# Mutating an antibody Fv against a Kocuria NlpC/P60 family protein

The target, an NlpC/P60 family protein from Kocuria: MAGSAQSYKGSPYVWGGTTPGGWDCSGFTQYVYAQNGIDLPRTAAAQGAAGTPTSNPQPGDLVIQNGGGHVGIYLGNGQMISALNPGQGTQVHPVSAMSVDYYATFA

The starting Fv, with heavy (HC) and light (LC) chains each numbered sequentially: VH: EVQLVQSGGGLVQPGRSLRLSCTASGFTFRDGYMSWVRQAPGKGLEWVGFIDTQLYGATTEYAASVKGRFTISRDDSKSIAYLQMNSLKTEDTAVYYCTRVENSVTYWGQGTLVTVSS VL: DVVMTQSPLSLPVTPGEPASISCRSSQSLLHVSGINVLDWYLQKPGQSPQLLIYLASNRFSGVPDRFSGSGSGTDFTLKISRVEAEDVGVYYCMQNLDPVIYTFGPGTKVDIK

Predicted complex (target, then binder):
Amino acid sequence: MAGSAQSYKGSPYVWGGTTPGGWDCSGFTQYVYAQNGIDLPRTAAAQGAAGTPTSNPQPGDLVIQNGGGHVGIYLGNGQMISALNPGQGTQVHPVSAMSVDYYATFA
Amino acid sequence: EVQLVQSGGGLVQPGRSLRLSCTASGFTFRDGYMSWVRQAPGKGLEWVGFIDTQLYGATTEYAASVKGRFTISRDDSKSIAYLQMNSLKTEDTAVYYCTRVENSVTYWGQGTLVTVSS
Amino acid sequence: DVVMTQSPLSLPVTPGEPASISCRSSQSLLHVSGINVLDWYLQKPGQSPQLLIYLASNRFSGVPDRFSGSGSGTDFTLKISRVEAEDVGVYYCMQNLDPVIYTFGPGTKVDIK
């Protein structure tokens, strides 16, 4: 999960997209989880609701941020990968870059 | 060039069924969701529903006005999206458009008229 | 449910003059990524809708530069700097902040005086 997610660093951000050629935040997580046999719902808030909240996130768990408006994949050590916005694309960044609502696991 | 070519419309009686087809070209059909939008004569545009990719389970969502009567499906091997319309009502009379988002841009088919009349 | 409104609903225009159409949403269309998820369409008589402006302010390929979009959050404007006869039709704003669910405004009919 976490390792395969990092292979998409640099992929462009496209609103409504769900593939490596262009995706939004929840489209990115949908794709990575689908490659690992887990079907996520389309929106960031719905993805968080489908998982189990955890206070001890593991690499590969979802990070739900900004009031359910953003989602990414936890990498451990306070780092995550997400599709941020059209200017920045998909990149590795600290979880502290945005307000964390909670972590969700599908383990 | 992105193209959406529609077929399957016509005149039907209330209570009957009709299936619309939307054939896609100029992009990788399987990689994106497909949507349907309709326009009653002299009226505005109304979203009908969508179908997600097979990769994401081909899940669907529908407007309340058609839920339970309409079914959206897709055949990725033929690059076709379908709208199955059952239990048709006179208020379903409209031009039906299929749509596809590519790179933040929504593309529209040419429209297919469905007339539901006694 | 997101409610979209447009003003005016009917806009008679004189060719060569500017025109402005307002669109208002019951919820903010500004996504946390910094984009406003609001498109503008023109439906010319007898045709399917055609995209003019996407994501509030981006002109679609081939759209004349007399068309411009602006606004953020709940209030958006389409402007035509000099109306031409070919600009006649119904203008719709559309939101898809839940990216798979479209909500259209009621339309603004633009017609020559």

All structures and outcomes here are computed predictions, not laboratory measurements.

## Trial 1: HC G57S and LC V32I

HC Gly57 grazes target Asp39, and LC Val32 rests against target Asn66 and Gly69. What happens when both grow slightly?

The pair is predicted to be tolerated, and the starting design remains the running best. HC Ser57 hydrogen-bonds to target Asp39, while LC Ile32 keeps the valine's partners. The new bond may only repay the cost of displacing water.

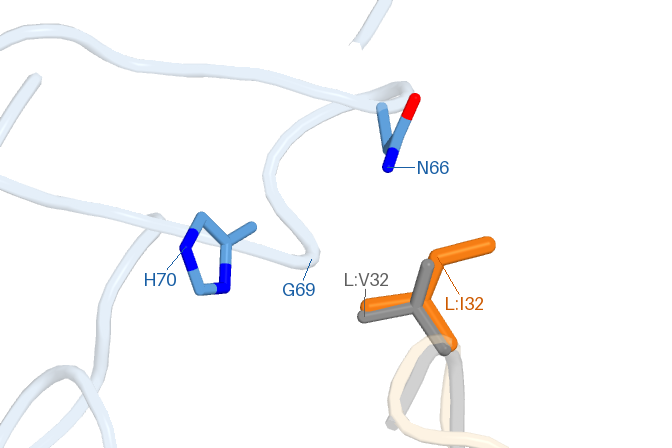
LC V32I beside target Asn66, Gly69 and His70, with the old side chain gray, the new one orange and target residues blue. Here and below, any dashes link polar atoms that lie close in one sampled model; the description keeps to bonds found in a majority of the models.

## Trial 2: HC D52F and LC V37P

HC Asp52 lightly touches target Gln30 and Arg42, and LC Val37 packs against target Trp15. How do phenylalanine and proline fare in their places?

They are predicted to be severely damaging, and no reliable binding pose emerges. Phenylalanine removes a negative charge near target Arg42 and proline may distort CDR-L1, so either could be responsible.

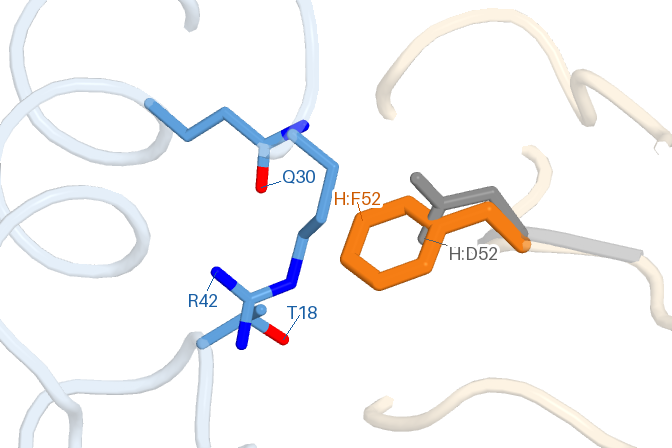
HC D52F laid onto the earlier pose, with target Thr18, Gln30 and Arg42.

## Trial 3: HC Y56A/V101L and LC D98R

HC Tyr56 hydrogen-bonds to the target's Thr18 backbone and packs against its Thr18, Gln30, Tyr31 and Ala34. HC Val101 lacks a steady contact, and LC Asp98 brushes target Thr43. What do alanine, leucine and arginine bring?

The combination is predicted to be damaging. The pose becomes uncertain, plausibly because alanine cannot cover the surface that the tyrosine ring did.

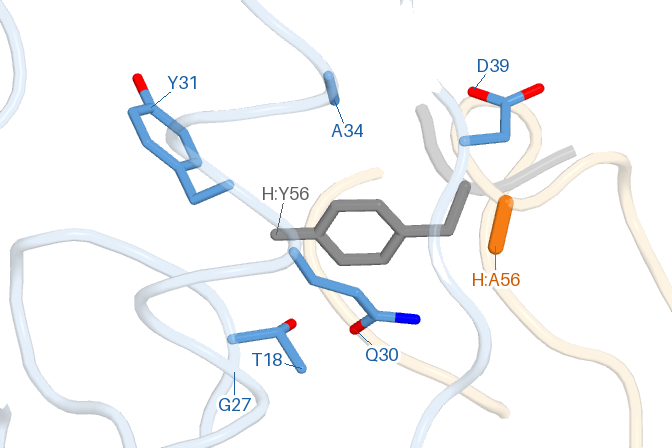
HC Y56A laid onto the earlier pose, with target Thr18, Gln30, Tyr31 and Ala34.

## Trial 4: HC V101F and LC N96Q

HC Val101 has no regular partner, while the LC Asn96 backbone hydrogen-bonds to target Trp15. Do a ring and a longer amide matter here?

Both together are predicted to be tolerated, and neither is carried forward. HC Phe101 reaches target Trp15 and Gly16, and LC Gln96 keeps the backbone bond. LC Ile35 gains target Tyr13, but LC Leu97 loses target Trp15, so gains and losses may cancel.

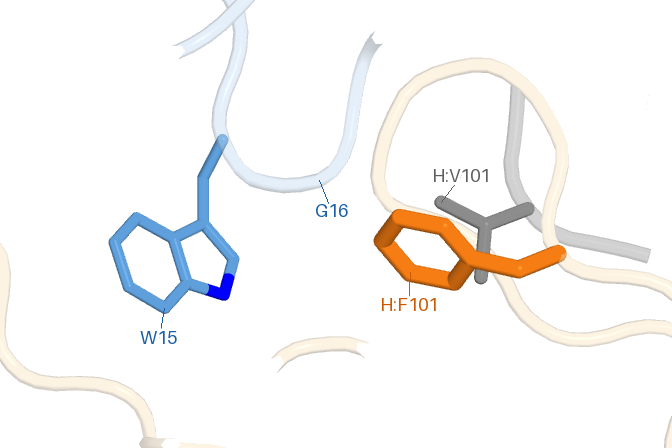
HC V101F with target Trp15 and Gly16.

## Trial 5: HC Y33L and LC P99D

HC Tyr33 just reaches target Gly16, and LC Pro99 lies against target Trp15 and Arg42. What follows from leucine and aspartate at these sites?

The result is predicted to be highly damaging, with no dependable pose. Although aspartate could pair with the arginine, burying a charge against tryptophan may be costly, as may losing the ring at HC 33.

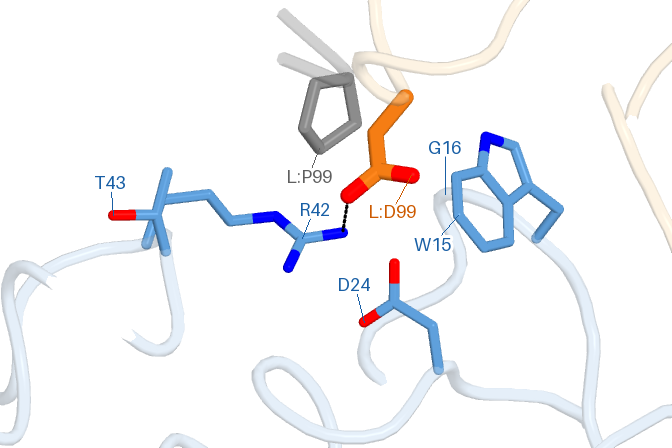
LC P99D among target Trp15, Asp24, Arg42 and Thr43.

## Trial 6: HC Y33L/D52Q

HC Tyr33 skims target Gly16, as HC Asp52 does target Gln30 and Arg42. What if the same leucine comes with glutamine at HC 52?

This pairing is also predicted to be severely damaging, and the Fv cannot be placed confidently. The sparse original contacts do not explain so large an effect; these residues may help shape the loops.

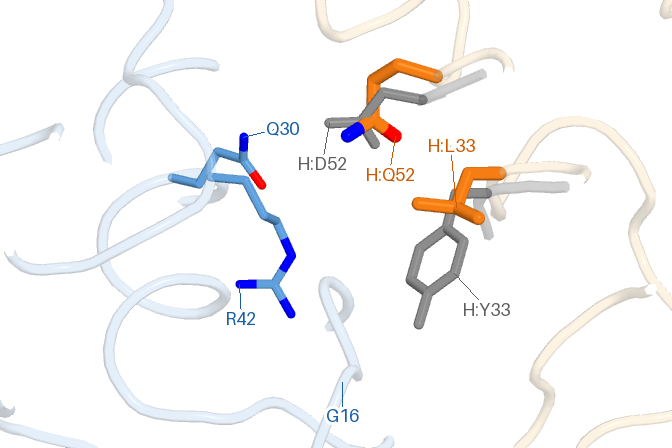
HC Y33L/D52Q with target Gly16, Gln30 and Arg42.

## Trial 7: HC Y56H and LC N96H/L97Y

HC Tyr56 covers target Thr18, Gln30, Tyr31 and Ala34, while LC Asn96 and Leu97 both contact target Trp15. How do two histidines and a tyrosine compare?

The set is predicted to be damaging and leaves the pose unresolved. The smaller, more polar histidine may replace HC Tyr56 poorly, or the new LC rings may crowd target Trp15.

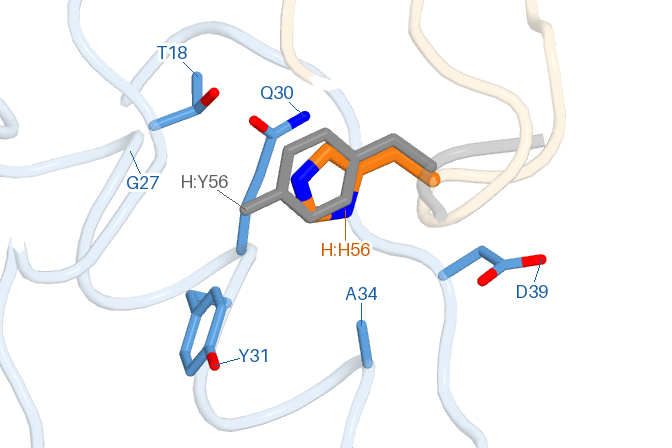
HC Y56H with target Thr18, Gln30, Tyr31 and Ala34.

## Trial 8: HC L55G/V101Y

HC Leu55 leans on target Tyr31 and Ala34, whereas HC Val101 makes no lasting contact. What comes of removing one side chain and enlarging the other?

The exchange is predicted to be strongly advantageous and becomes the running best. HC Tyr101 packs against target Trp15 and Gly16, while HC Gly55 only grazes target Ala34 and Asp39. LC Ile35 gains target Tyr13, and LC Pro99 gains target Gly16.

Phenylalanine reaches the same residues in trial 4 without a net benefit, so a ring alone may not suffice. The tyrosine hydroxyl, glycine's backbone freedom or the absence of LC N96Q could make the difference.

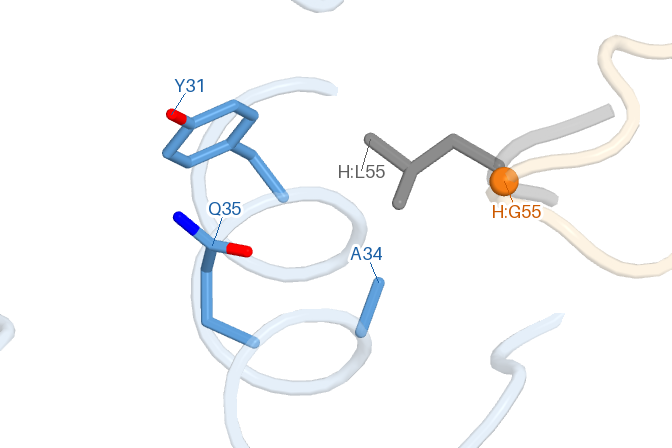
HC L55G with target Tyr31, Ala34 and Gln35.

## Trial 9: HC Y101M/S104Q and LC V37A

HC Tyr101 and LC Val37 pack against target Trp15, and HC Ser104 hydrogen-bonds to its backbone. What happens when all three change?

The mutations are predicted to be damaging. HC Met101 scarcely reaches target Trp15 and Gly16, HC Gln104 trades the hydrogen bond for packing against target Val14 and Trp15, and LC Ala37 stays in contact. LC Asn96 and Leu97 also lose the tryptophan, suggesting a looser fit that new contacts with target Arg42 and His70 cannot offset.

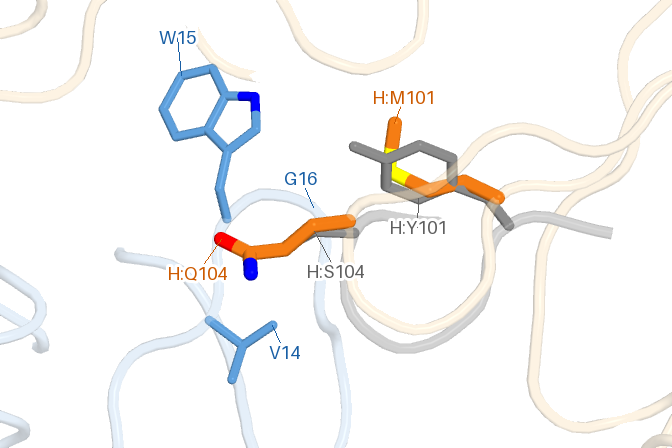
HC Y101M/S104Q with target Val14, Trp15 and Gly16.

## Trial 10: HC D31N and LC D98S/P99L

In the running best, HC Asp31 touches target Thr19, LC Asp98 touches target Thr43, and LC Pro99 meets target Trp15, Gly16 and Arg42. What is the effect of replacing two acids and a proline?

This trio is predicted to be advantageous and is carried forward. The HC Asn31 backbone hydrogen-bonds to target Gln30, and LC Leu99 spans target Trp15, Arg42 and Thr43, the last of which LC Ser98 hardly touches.

The pose shifts: HC Arg30 forms a salt bridge with target Asp39, HC Tyr33 meets target Arg42, HC Asp52 meets target Pro41, and HC Tyr56 leaves target Thr18 and Gln30. The benefit may come from this reseating as a whole.

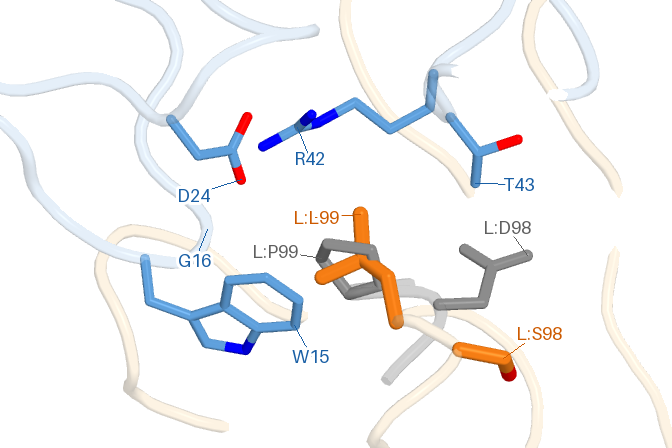
LC D98S/P99L with target Trp15, Gly16, Arg42 and Thr43.

## Trial 11: HC R30Y and LC S33T/L55F

HC Arg30 pairs with target Asp39, LC Ser33 sits against target Tyr13 and Asn85, and LC Leu55 contacts target Trp15. How do tyrosine, threonine and phenylalanine perform instead?

They are predicted to be highly damaging, yielding no trustworthy pose. Extra bulk near target Tyr13 and Trp15 is one possible cause, and the lost positive charge is another.

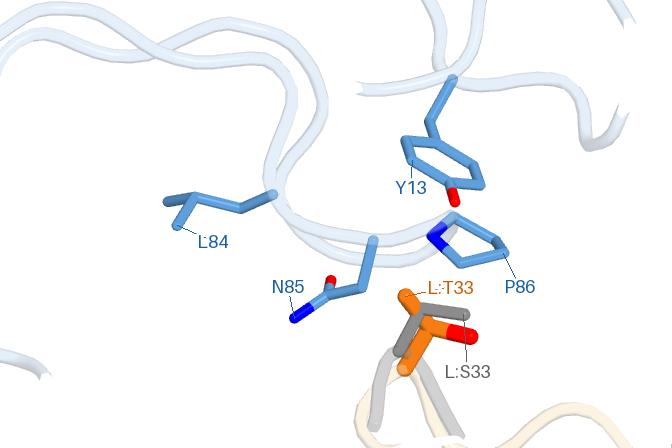
LC S33T with target Tyr13, Leu84, Asn85 and Pro86.

## Trial 12: HC N31Q/D52K

HC Asn31 bonds through its backbone to target Gln30. HC Asp52 packs against target Pro41 and hydrogen-bonds to the target's Arg42 backbone. What do a longer amide and a reversed charge do?

The effect is predicted to be severely damaging, and the pose is uncertain. Lysine is the likelier cause, since its side chain cannot accept a hydrogen bond and brings positive charge near an arginine.

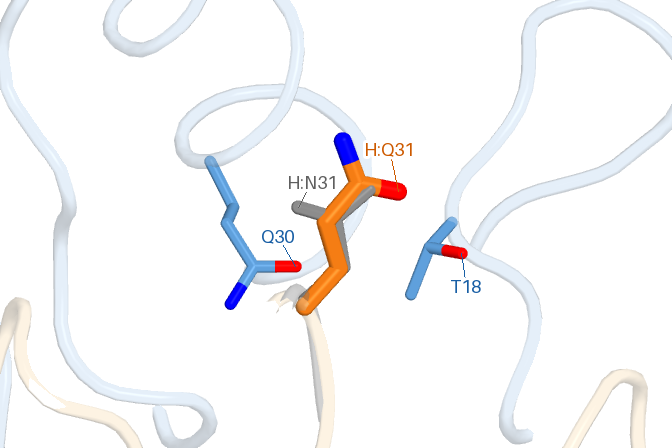
HC N31Q laid onto the earlier pose, with target Thr18 and Gln30.

## Trial 13: HC R30G/D52R/S104N

HC Arg30 bridges to target Asp39, while HC Asp52 and Ser104 bond to the target backbone at Arg42 and Trp15, respectively. What if they become glycine, arginine and asparagine?

Again the change is predicted to be highly damaging, with no clear pose. Three polar contacts are disturbed at once. Every variant replacing HC Asp52 fares badly, which suggests that this short acid matters, although none changes it alone.

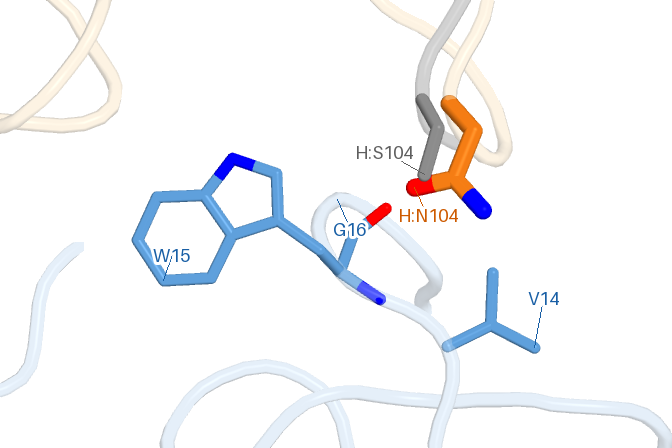
HC S104N laid onto the earlier pose, with target Val14, Trp15 and Gly16.

## Trial 14: HC Y33F/Q54S

HC Tyr33 lies on target Arg42, and HC Gln54 has no consistent partner. What does trimming both do?

The smaller pair is predicted to be advantageous and joins the running best. HC Phe33 stays on target Arg42, so the hydroxyl appears dispensable. HC Ser54 brushes target Asp39, which gains a hydrogen bond from the HC Gly55 backbone and loses its salt bridge to HC Arg30. Serine may let CDR-H2 settle closer, but neither mutation is tested separately.

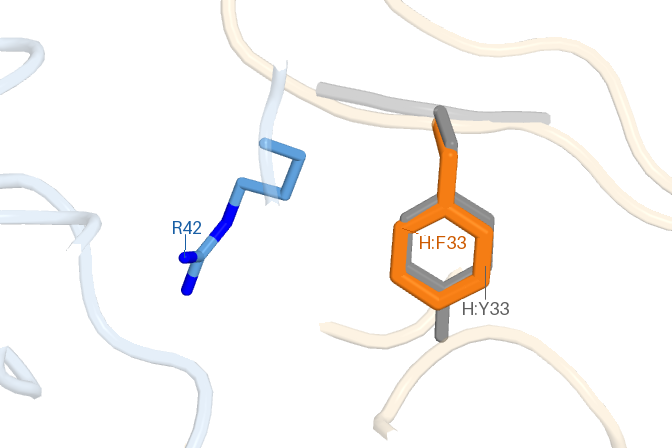
HC Y33F with target Arg42.

## Trial 15: HC T53H/Y56N/N103D

HC Thr53 bonds to the target's Leu40 backbone, and HC Tyr56 now covers target Ile38, Asp39, Leu40, Pro41, Ala50 and Phe106. HC Asn103 touches target Val14 and shares a backbone hydrogen bond with target Gly16. How do histidine, asparagine and aspartate serve?

Together they are predicted to be severely damaging. HC His53 keeps its bond and adds contacts with target Gln30 and Asp39, and HC Asp103 retains its partners. HC Asn56, however, merely grazes target Asp39, while HC Asn31, Asp52 and Gly55 each lose a contact. Uncovering the largely hydrophobic patch beneath the tyrosine is probably the main cost.

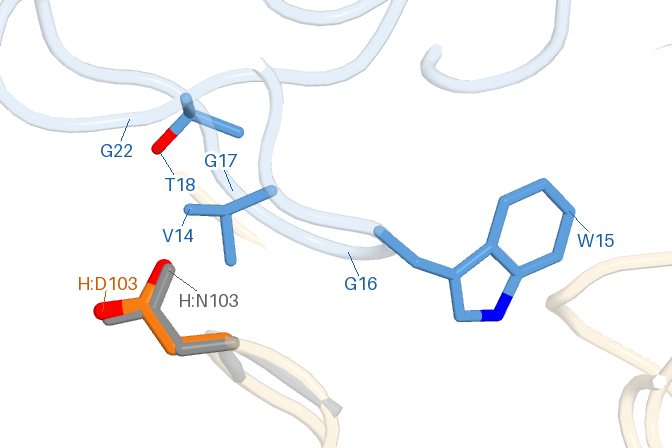
HC N103D with target Val14, Trp15, Gly16 and Gly17.

## Trial 16: HC N103I and LC S33F

HC Asn103 engages target Val14 and Gly16, and LC Ser33 adjoins target Tyr13 and Asn85. What happens when both turn hydrophobic?

The swap is predicted to be highly damaging. HC Ile103 loses both partners and only skims target Trp15, while LC Phe33 packs against target Leu84, Asn85 and Pro86, leaving Tyr13. Hydrogen bonds from HC Tyr101 to target Trp15 and from HC Gly55 to target Asp39 disappear, although the HC Arg30 salt bridge returns. The added bulk may push the loops out of alignment.

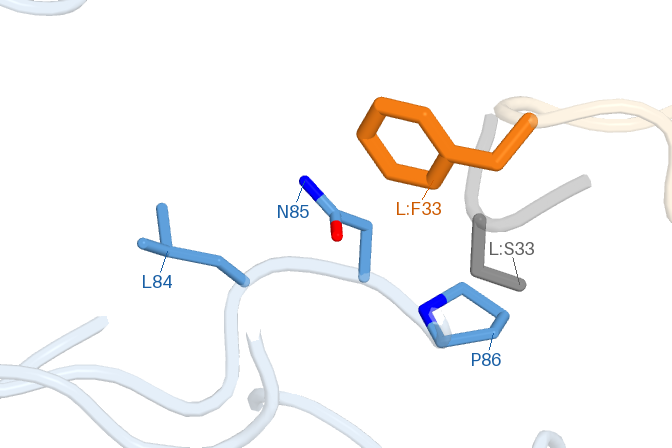
LC S33F with target Leu84, Asn85 and Pro86, the old binder laid onto the new pose.

## HC D31N/Y33F/Q54S/L55G/V101Y and LC D98S/P99L

The overall best design comes from trial 14 and includes the mutations of trials 8 and 10. Together they are predicted to be strongly advantageous over the start, with a confidently modelled interface.

Its sequence: VH: EVQLVQSGGGLVQPGRSLRLSCTASGFTFRNGFMSWVRQAPGKGLEWVGFIDTSGYGATTEYAASVKGRFTISRDDSKSIAYLQMNSLKTEDTAVYYCTRYENSVTYWGQGTLVTVSS VL: DVVMTQSPLSLPVTPGEPASISCRSSQSLLHVSGINVLDWYLQKPGQSPQLLIYLASNRFSGVPDRFSGSGSGTDFTLKISRVEAEDVGVYYCMQNLSLVIYTFGPGTKVDIK

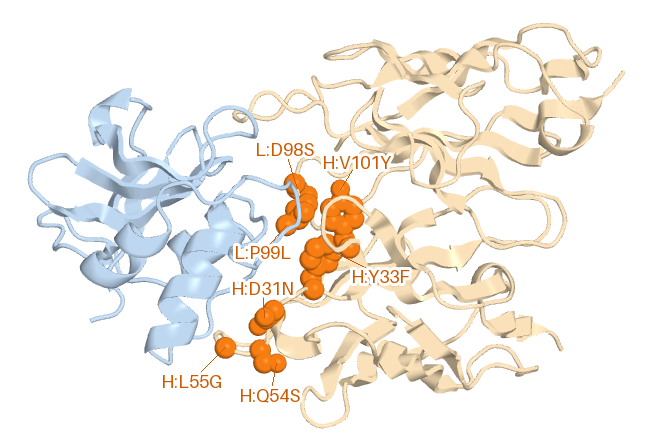
The whole final complex, with the target pale blue, the binder pale orange and side chains that differ from the start as orange spheres.

## What this target wants from a binder

The predictions favor enclosing target Trp15 with HC Tyr101 and LC His31, Val37, Leu55 and Leu99, a lining of rings and aliphatic side chains. Alongside, small polar HC Asn103 and Ser104 hydrogen-bond to the target backbone at Gly16 and Trp15, and compact LC Ser33 fits against target Tyr13 and Asn85.

Along target Ile38 to Thr43, they favor aromatic residues at HC 33 and 56, with HC Asp52 and Thr53 bonding to the target backbone. Small residues at HC 54 and 55 appear to help the loop approach target Asp39, whereas the HC Arg30 salt bridge seems optional.

Because the mutations come in groups, preferences at single positions remain inferences. The predictions argue against replacing HC Asp52, losing the large rings at HC 33, 56 or 101, placing an acid at LC 99, or adding bulk at HC 103, HC 104 or LC 33.